A leucine on one of the target's helices lies at the heart of the binding site, within reach of all three CDR loops of the starting nanobody. The target is a bacterial aldehyde dehydrogenase domain-containing protein, and the sequence used here may be just one domain of it.

Target sequence: MKYIFNPMTESITVDIDKLGDNPQQFTLEAGAIEEFKDGIADIIRDAIADKMLWANYPSDKNRDKRMKELHKLIEVTPDES

Starting nanobody: EVQLVESGGGLVQAGGSLRLSCAASGSTEDSLLRRWYRQAPGKQRELVASIMVVMPPVYVDSVKGRFTISRDNAENTLYLQMNSLKPEDTAVYYCWDFDSKSRRLEYWGQGTQVTVSS

Predicted structure:
């Protein structure tokens, strides 16, 4: 389980395809922090970061570095002690 | 614990300028997202400007081209340069900090009053 923060000023909806009849859809409101299973959390984290980078840096040779920094902001660890 | 103190507010005539400062204490060097909010009398608090790691600043449409958010990491201080002020900018301005490594995550200052006379 991981906590995901949406730092954007808009919500994001992520469609996660699964084997079977029922694809799952997840929505994370602007500024919200929600808990997800690790696999789902990673997908939502990447979707938020991808949307932010595409909006501002569509052809960015520094994408990997920016992605790493955005992951630190989006993936929240409220208690590490 | 993080503490935020705003300063630089005051009374100014329309068309004037002010520079707000937000001094942070309690170690916010790794802060990845900082913002200014404002609340006018009888209204809900609204986002004014946002500065975050690796991204360009974001502004509410009503202040674009007039306000500039910036930060000085060496001094651990957040700034808001407000130019071409209008009476509609009258509000209490709040500094906000997001610290993903803290227990609280979000920190607010106590606010500084900005009053723009016509």
């Amino acid at each position: 389980m991981k906590y995901i923060f949406n730092p954007m000023t808009e919500s994001i909806t992520v469609d996660i395809d699964k084997l079977g009849d029922n694809p799952q859809q997840f929505t994370l409101e602007a500024g919200a922090i929600e808990e997800f299973k690790d696999g789902i959390a990673d997908i939502i984290r990447d979707a938020i970061a991808d949307k932010m980078l595409w909006a501002n840096y569509p052809s960015d040779k520094n994408r990997d570095k920016r992605m790493k920094e955005l992951h630190k902001l989006i993936e929240v660890t409220p208690d590490e002690s | 614990e993080v503490q935020l103190v705003e300063s630089g507010g005051g009374l100014v005539q329309a068309g004037g300028s002010l520079r707000l400062s937000c001094a942070a204490s309690g170690s916010t060097e790794d802060s990845l997202l900082r913002r200014w909010y404002r609340q006018a009398p009888g209204k809900q608090r609204e986002l004014v400007a946002s500065i975050m790691v690796v991204m360009p600043p974001v502004y509410v449409d009503s202040v674009k081209g007039r306000f500039t958010i910036s930060r000085d990491n060496a001094e651990n201080t957040l700034y808001l340069q407000m130019n071409s002020l209008k009476p509609e900018d009258t509000a209490v301005y709040y500094c906000w900090d997001f610290d993903s490594k803290s227990r609280r995550l979000e920190y607010w200052g106590q606010g500084t009053q900005v009053t723009v006379s016509s």

Every verdict on binding below is a prediction drawn from a modelled interface, so neither structures nor outcomes are measured. Residues are numbered sequentially along each chain, without an antibody numbering scheme.

The central leucine is target L73. The binder meets it with L32 and L33 of CDR1, M52 of CDR2 and F98 of CDR3. Binder residues V53 to P56 extend over a mostly helical patch that includes target Y57, R66 and L70, while CDR3 reaches the target's C-terminal loop at V76 and D79. Each design is made from, and compared with, the best one so far, called the reference.

## Design 1: P56Q and F98W

Changing P56 to glutamine in CDR2 and F98 to tryptophan in CDR3 is disfavored by the calculation. In the reference, P56 rests against target N56 and Y57, and F98 sits among target F5, I33, L73 and V76. The new design cannot be placed reliably on the target. The indole may be too large for this hydrophobic site, or CDR2 may need the rigidity of proline, but the two effects cannot be separated.

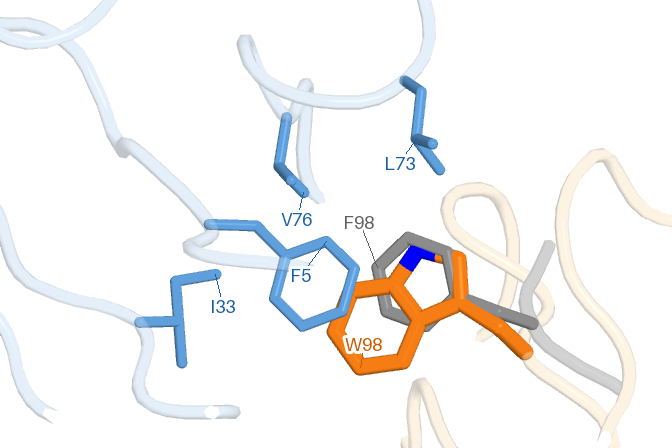
F98W beside target F5, I33, L73 and V76, with the old side chain in gray, the new one in orange and target residues in blue. The close-ups each come from a single predicted structure, whose polar contacts are dashed; the discussion ignores those that don't recur across predictions.

## Design 2: L33D and F98N

The calculation disfavors L33D in CDR1 combined with F98N, and returns no dependable binding geometry. Both original side chains lie against target F5 and L73. Burying a carboxylate or an amide against such nonpolar groups costs hydration without offering hydrogen bonds in return, so either change could be responsible.

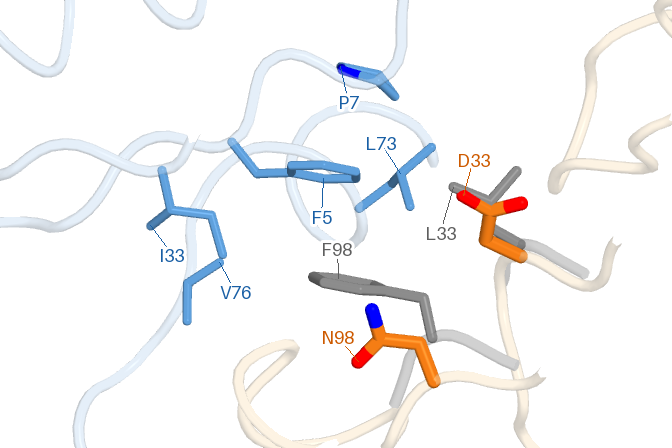
F98N and L33D, with target F5, P7, I33, L73 and V76.

## Design 3: S31F and S100P

S31F in CDR1 together with S100P in CDR3 is favored by the calculation, and both changes enter the reference. Position 31 has no persistent contact with the target as either residue. S100 only grazes target K72, V76, T77 and P78, whereas P100 packs against V76 and forms a main-chain hydrogen bond with T77. The neighboring binder K101 gains a similar bond to target D79. Proline restricts the backbone and plausibly holds CDR3 in a shape that pairs with the target loop, although a contribution from F31 cannot be excluded.

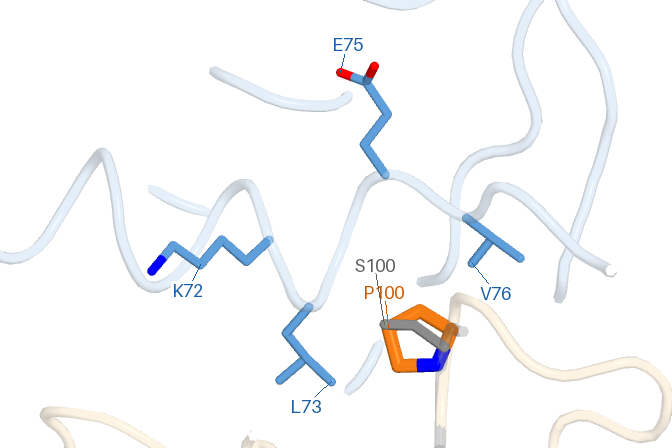
S100P, with target K72, L73, E75 and V76.

## Design 4: L32I

L32I, in CDR1, is strongly disfavored. Leucine touches target K72 and L73, but isoleucine retains only L73. Elsewhere, binder M52 loses target L73 and binder K101 loses its bond to target D79, while binder M55 and P100 gain contacts with target Y57 and L73, respectively. As the two side chains are isomers, the penalty probably reflects shape, with branching next to the backbone altering how the binder sits on the helix.

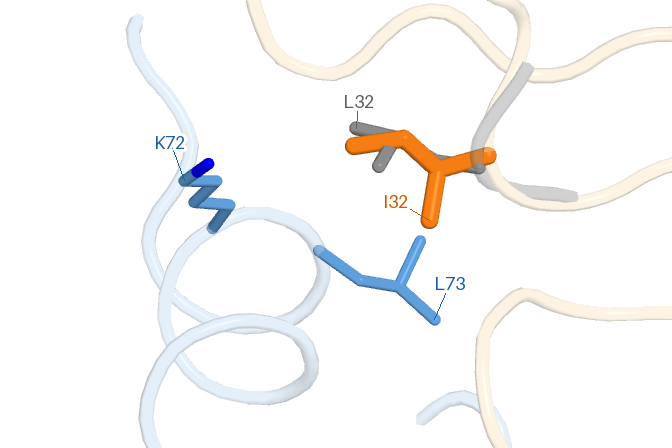
L32I, with target K72 and L73.

## Design 5: M52G and P100A

Pairing M52G in CDR2 with P100A is heavily disfavored by the calculation, and no reliable complex emerges. In the reference, binder M52 lies against the target's own M52 and L73, and P100 engages target V76 and T77. Both changes remove nonpolar surface and loosen a loop, either of which could account for the result.

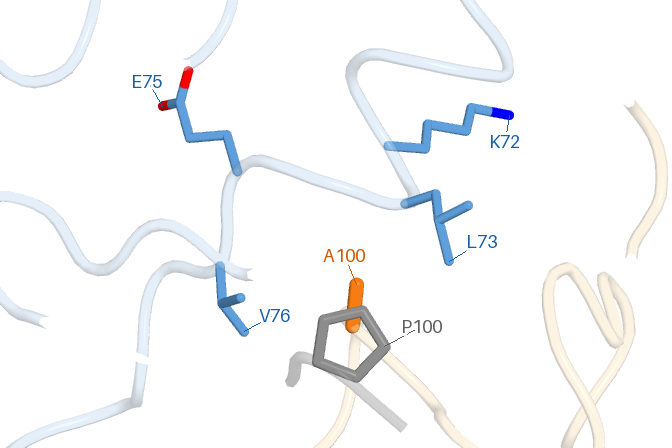
P100A, with target K72, L73, E75 and V76.

## Design 6: K101Y and R103G

The CDR3 changes K101Y and R103G are together disfavored. Y101 keeps the main-chain bond to target D79, adds packing against target T77 and forms a hydrogen bond to the backbone of target K72. Position 103, salt-bridged to D79 in the starting design, now only brushes it as either arginine or glycine. These contacts do not explain the outcome, though lost positive charge or a more flexible loop might.

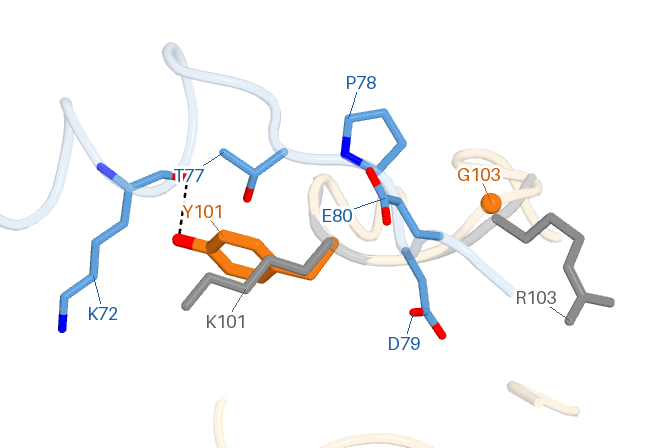
K101Y and R103G, with target K72, T77, P78, D79 and E80.

## Design 7: F98I

On its own, F98I is disfavored by a wide margin. Where phenylalanine spans target F5, I33, L73 and V76, isoleucine reaches only F5. Binder W96 picks up target F5 and binder L105 picks up target I33, but the contact between the two chains' M52 residues disappears. Hydrophobicity alone appears insufficient here, probably because it takes a broad, flat ring to bridge the target's strands, helix and loop.

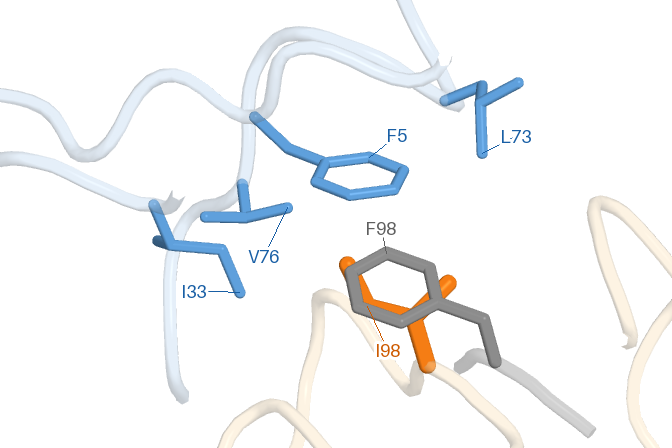
F98I, with target F5, I33, L73 and V76.

## Design 8: P100W

The calculation strongly disfavors P100W. The packing against target V76 and the backbone bond to target T77 give way to a model with no trustworthy placement of the binder. Tryptophan lacks the backbone constraint of proline and may also be too bulky where the two chains run so close.

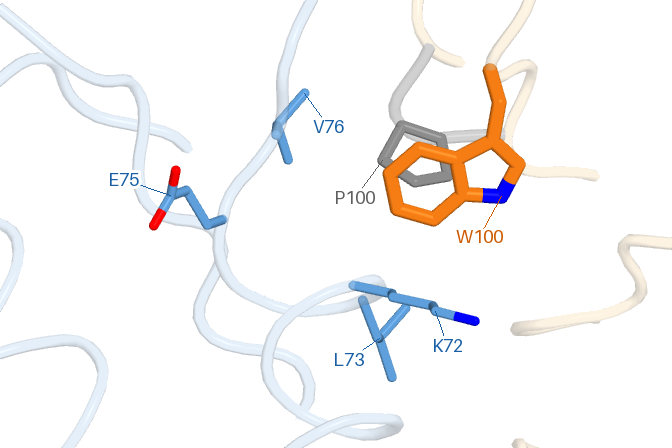
P100W, with target K72, L73, E75 and V76.

## Design 9: F98Y and K101S

F98Y with K101S is sharply disfavored. Y98 keeps target F5 and L73 but loses I33 and V76, and S101 only skims target T77 and D79, without the former main-chain bond. Binder M52 also parts from target M52. The tyrosine hydroxyl may be poorly accommodated in a nonpolar site, although the serine could equally contribute.

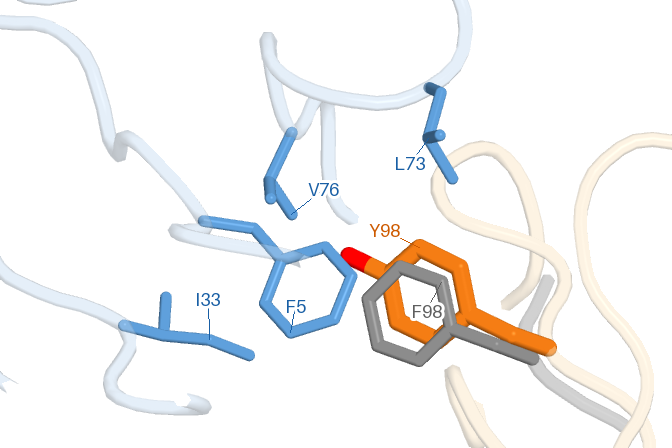
F98Y, with target F5, I33, L73 and V76.

## Design 10: P100M

With P100M, the design is strongly disfavored by the calculation. Its position on the target is too uncertain to show what replaces proline's contacts with target V76 and T77. Methionine is nonpolar and adaptable, so the result suggests that proline's compact ring and restricted backbone matter more than its hydrophobicity.

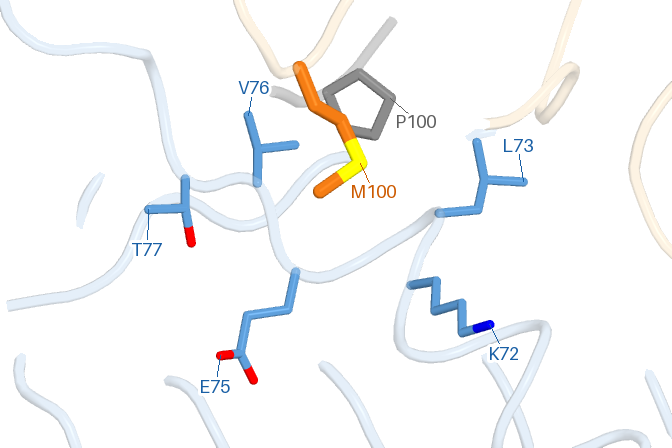
P100M, with target K72, L73, E75, V76 and T77.

## Design 11: L105Y

Near the end of CDR3, L105Y is disfavored. Leucine lies against target V76 and P78, and tyrosine keeps both while also reaching target I33. The contacts offer no clear reason for the decline, though a rigid ring with a polar tip may suit this nonpolar patch less well.

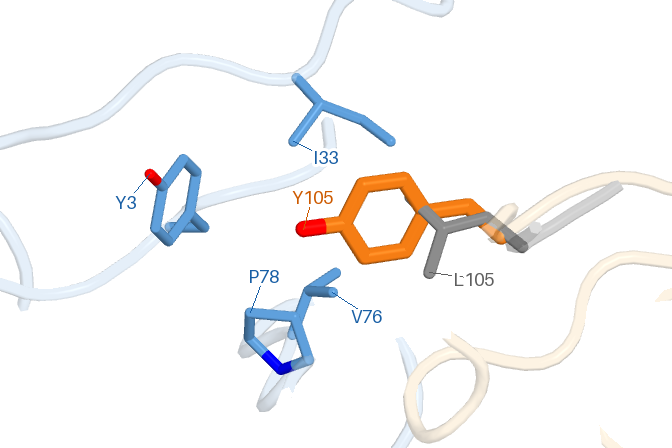
L105Y, with target Y3, I33, V76 and P78.

## Design 12: K101Q

The calculation favors K101Q, which joins S31F and S100P in the reference. Lysine and glutamine make the same backbone-to-backbone hydrogen bond with target D79, so the contacts leave the gain unexplained. The change removes a positive charge while keeping a long polar side chain, which suggests that this position needs no charge despite the nearby aspartate.

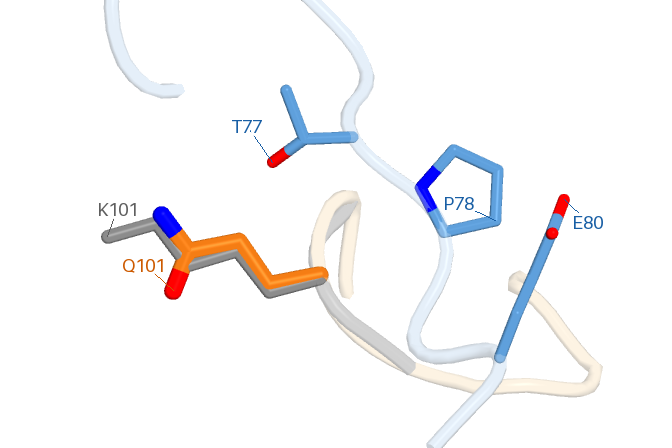
K101Q, with target T77, P78 and E80.

## Design 13: V54F

In CDR2, V54F is strongly disfavored. Valine packs against target R66, E69 and L70 while its backbone forms hydrogen bonds with target Y57 and R66. Phenylalanine extends the packing to target L53 and Y57 but loses those bonds. Its neighbors shift too: binder M52 trades target L73 for P7 and M8, binder V53 leaves target E69, and binder M55 leaves target N56. Farther away, binder P100 gains target K72. The larger ring seems to push CDR2 out of its close fit.

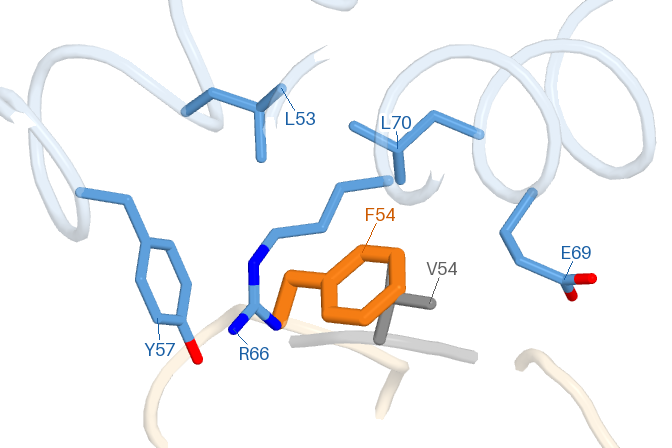
V54F, with target L53, Y57, R66, E69 and L70.

## Design 14: V58T

The calculation is essentially indifferent to V58T in CDR2, and the reference keeps its valine. Neither residue makes lasting contact with the target, which is consistent with a similarly shaped but more polar side chain having little effect.

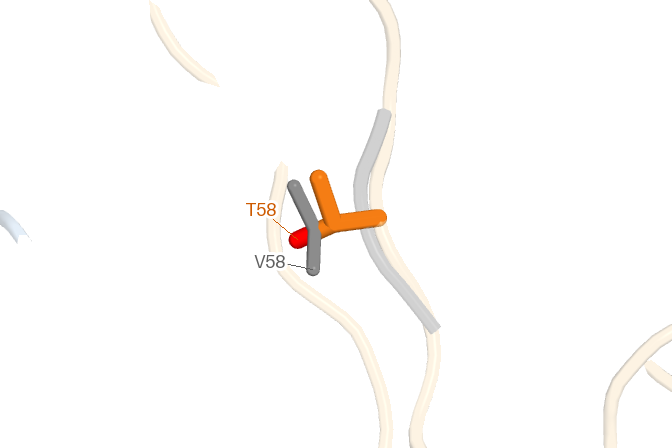
V58T, with no target residue near enough to be drawn.

## Design 15: R35L and L105I

Combining R35L in CDR1 with L105I in CDR3 is heavily disfavored, and the binder finds no well-defined position. In the reference, R35 forms a hydrogen bond to the backbone of target P7, which a leucine side chain cannot do. L105 covers target V76 and P78, where isoleucine's different branching may fit poorly. The share due to each change is unknown.

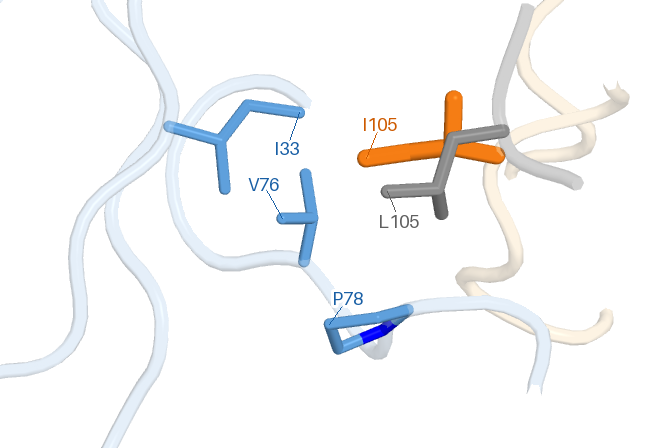
L105I, with target I33, V76 and P78.

## Design 16: L32Y

L32Y is disfavored by the calculation to a large degree. Tyrosine touches target K72 and L73 just as leucine does. The differences appear in CDR3, where P100 gains contact with target L73 and S102 loses a main-chain bond to target D79. The local contacts do not account for the penalty, but the larger residue may shift the binder enough to disturb the pairing of the loops.

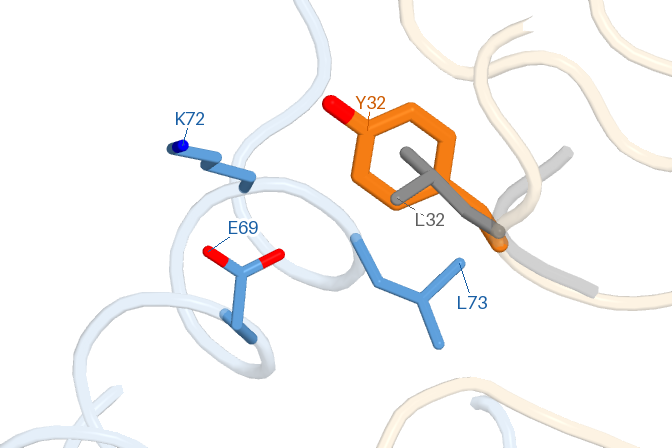
L32Y, with target E69, K72 and L73.

## The resulting interface

The best design overall is design 12, which carries S31F, S100P and K101Q. It is strongly favored by the calculation over the starting nanobody, and its interface is predicted with moderate confidence.

Final nanobody: EVQLVESGGGLVQAGGSLRLSCAASGSTEDFLLRRWYRQAPGKQRELVASIMVVMPPVYVDSVKGRFTISRDNAENTLYLQMNSLKPEDTAVYYCWDFDPQSRRLEYWGQGTQVTVSS

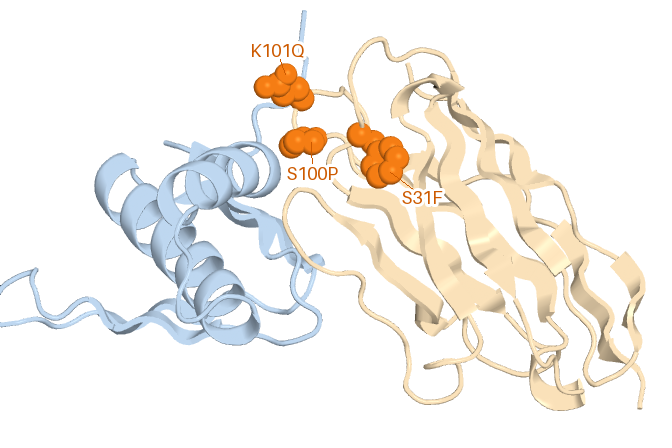
The whole final complex, with the target in pale blue, the binder in pale orange and the side chains changed by S31F, S100P and K101Q as orange spheres.

The predictions favor a binder that covers target L73 and the adjoining F5, I33 and V76 with closely fitted nonpolar side chains. On the binder, phenylalanine is preferred at 98, and leucine at 32 and 105. Binder L33, M52 and P56 add packing and R35 adds a hydrogen bond, although each of these is changed only alongside another residue, leaving its individual importance uncertain.

Around this core, the predictions favor backbone hydrogen bonds. In CDR2, a small valine at 54 permits bonds to target Y57 and R66. In CDR3, P100, Q101 and S102 pair with the main chain of target T77 and D79, with proline the preferred residue at 100 and neutral glutamine preferred to lysine at 101.

The models argue against larger aromatic residues at binder positions 32, 54, 100 and 105, isoleucine at 32 or 98, and a flexible chain in place of P100. Paired changes also hint that polar groups should be kept out of the core. Extra contacts alone are a poor guide on this target, where the predictions favor side chains that fit the nonpolar surface while leaving the backbone hydrogen bonds intact.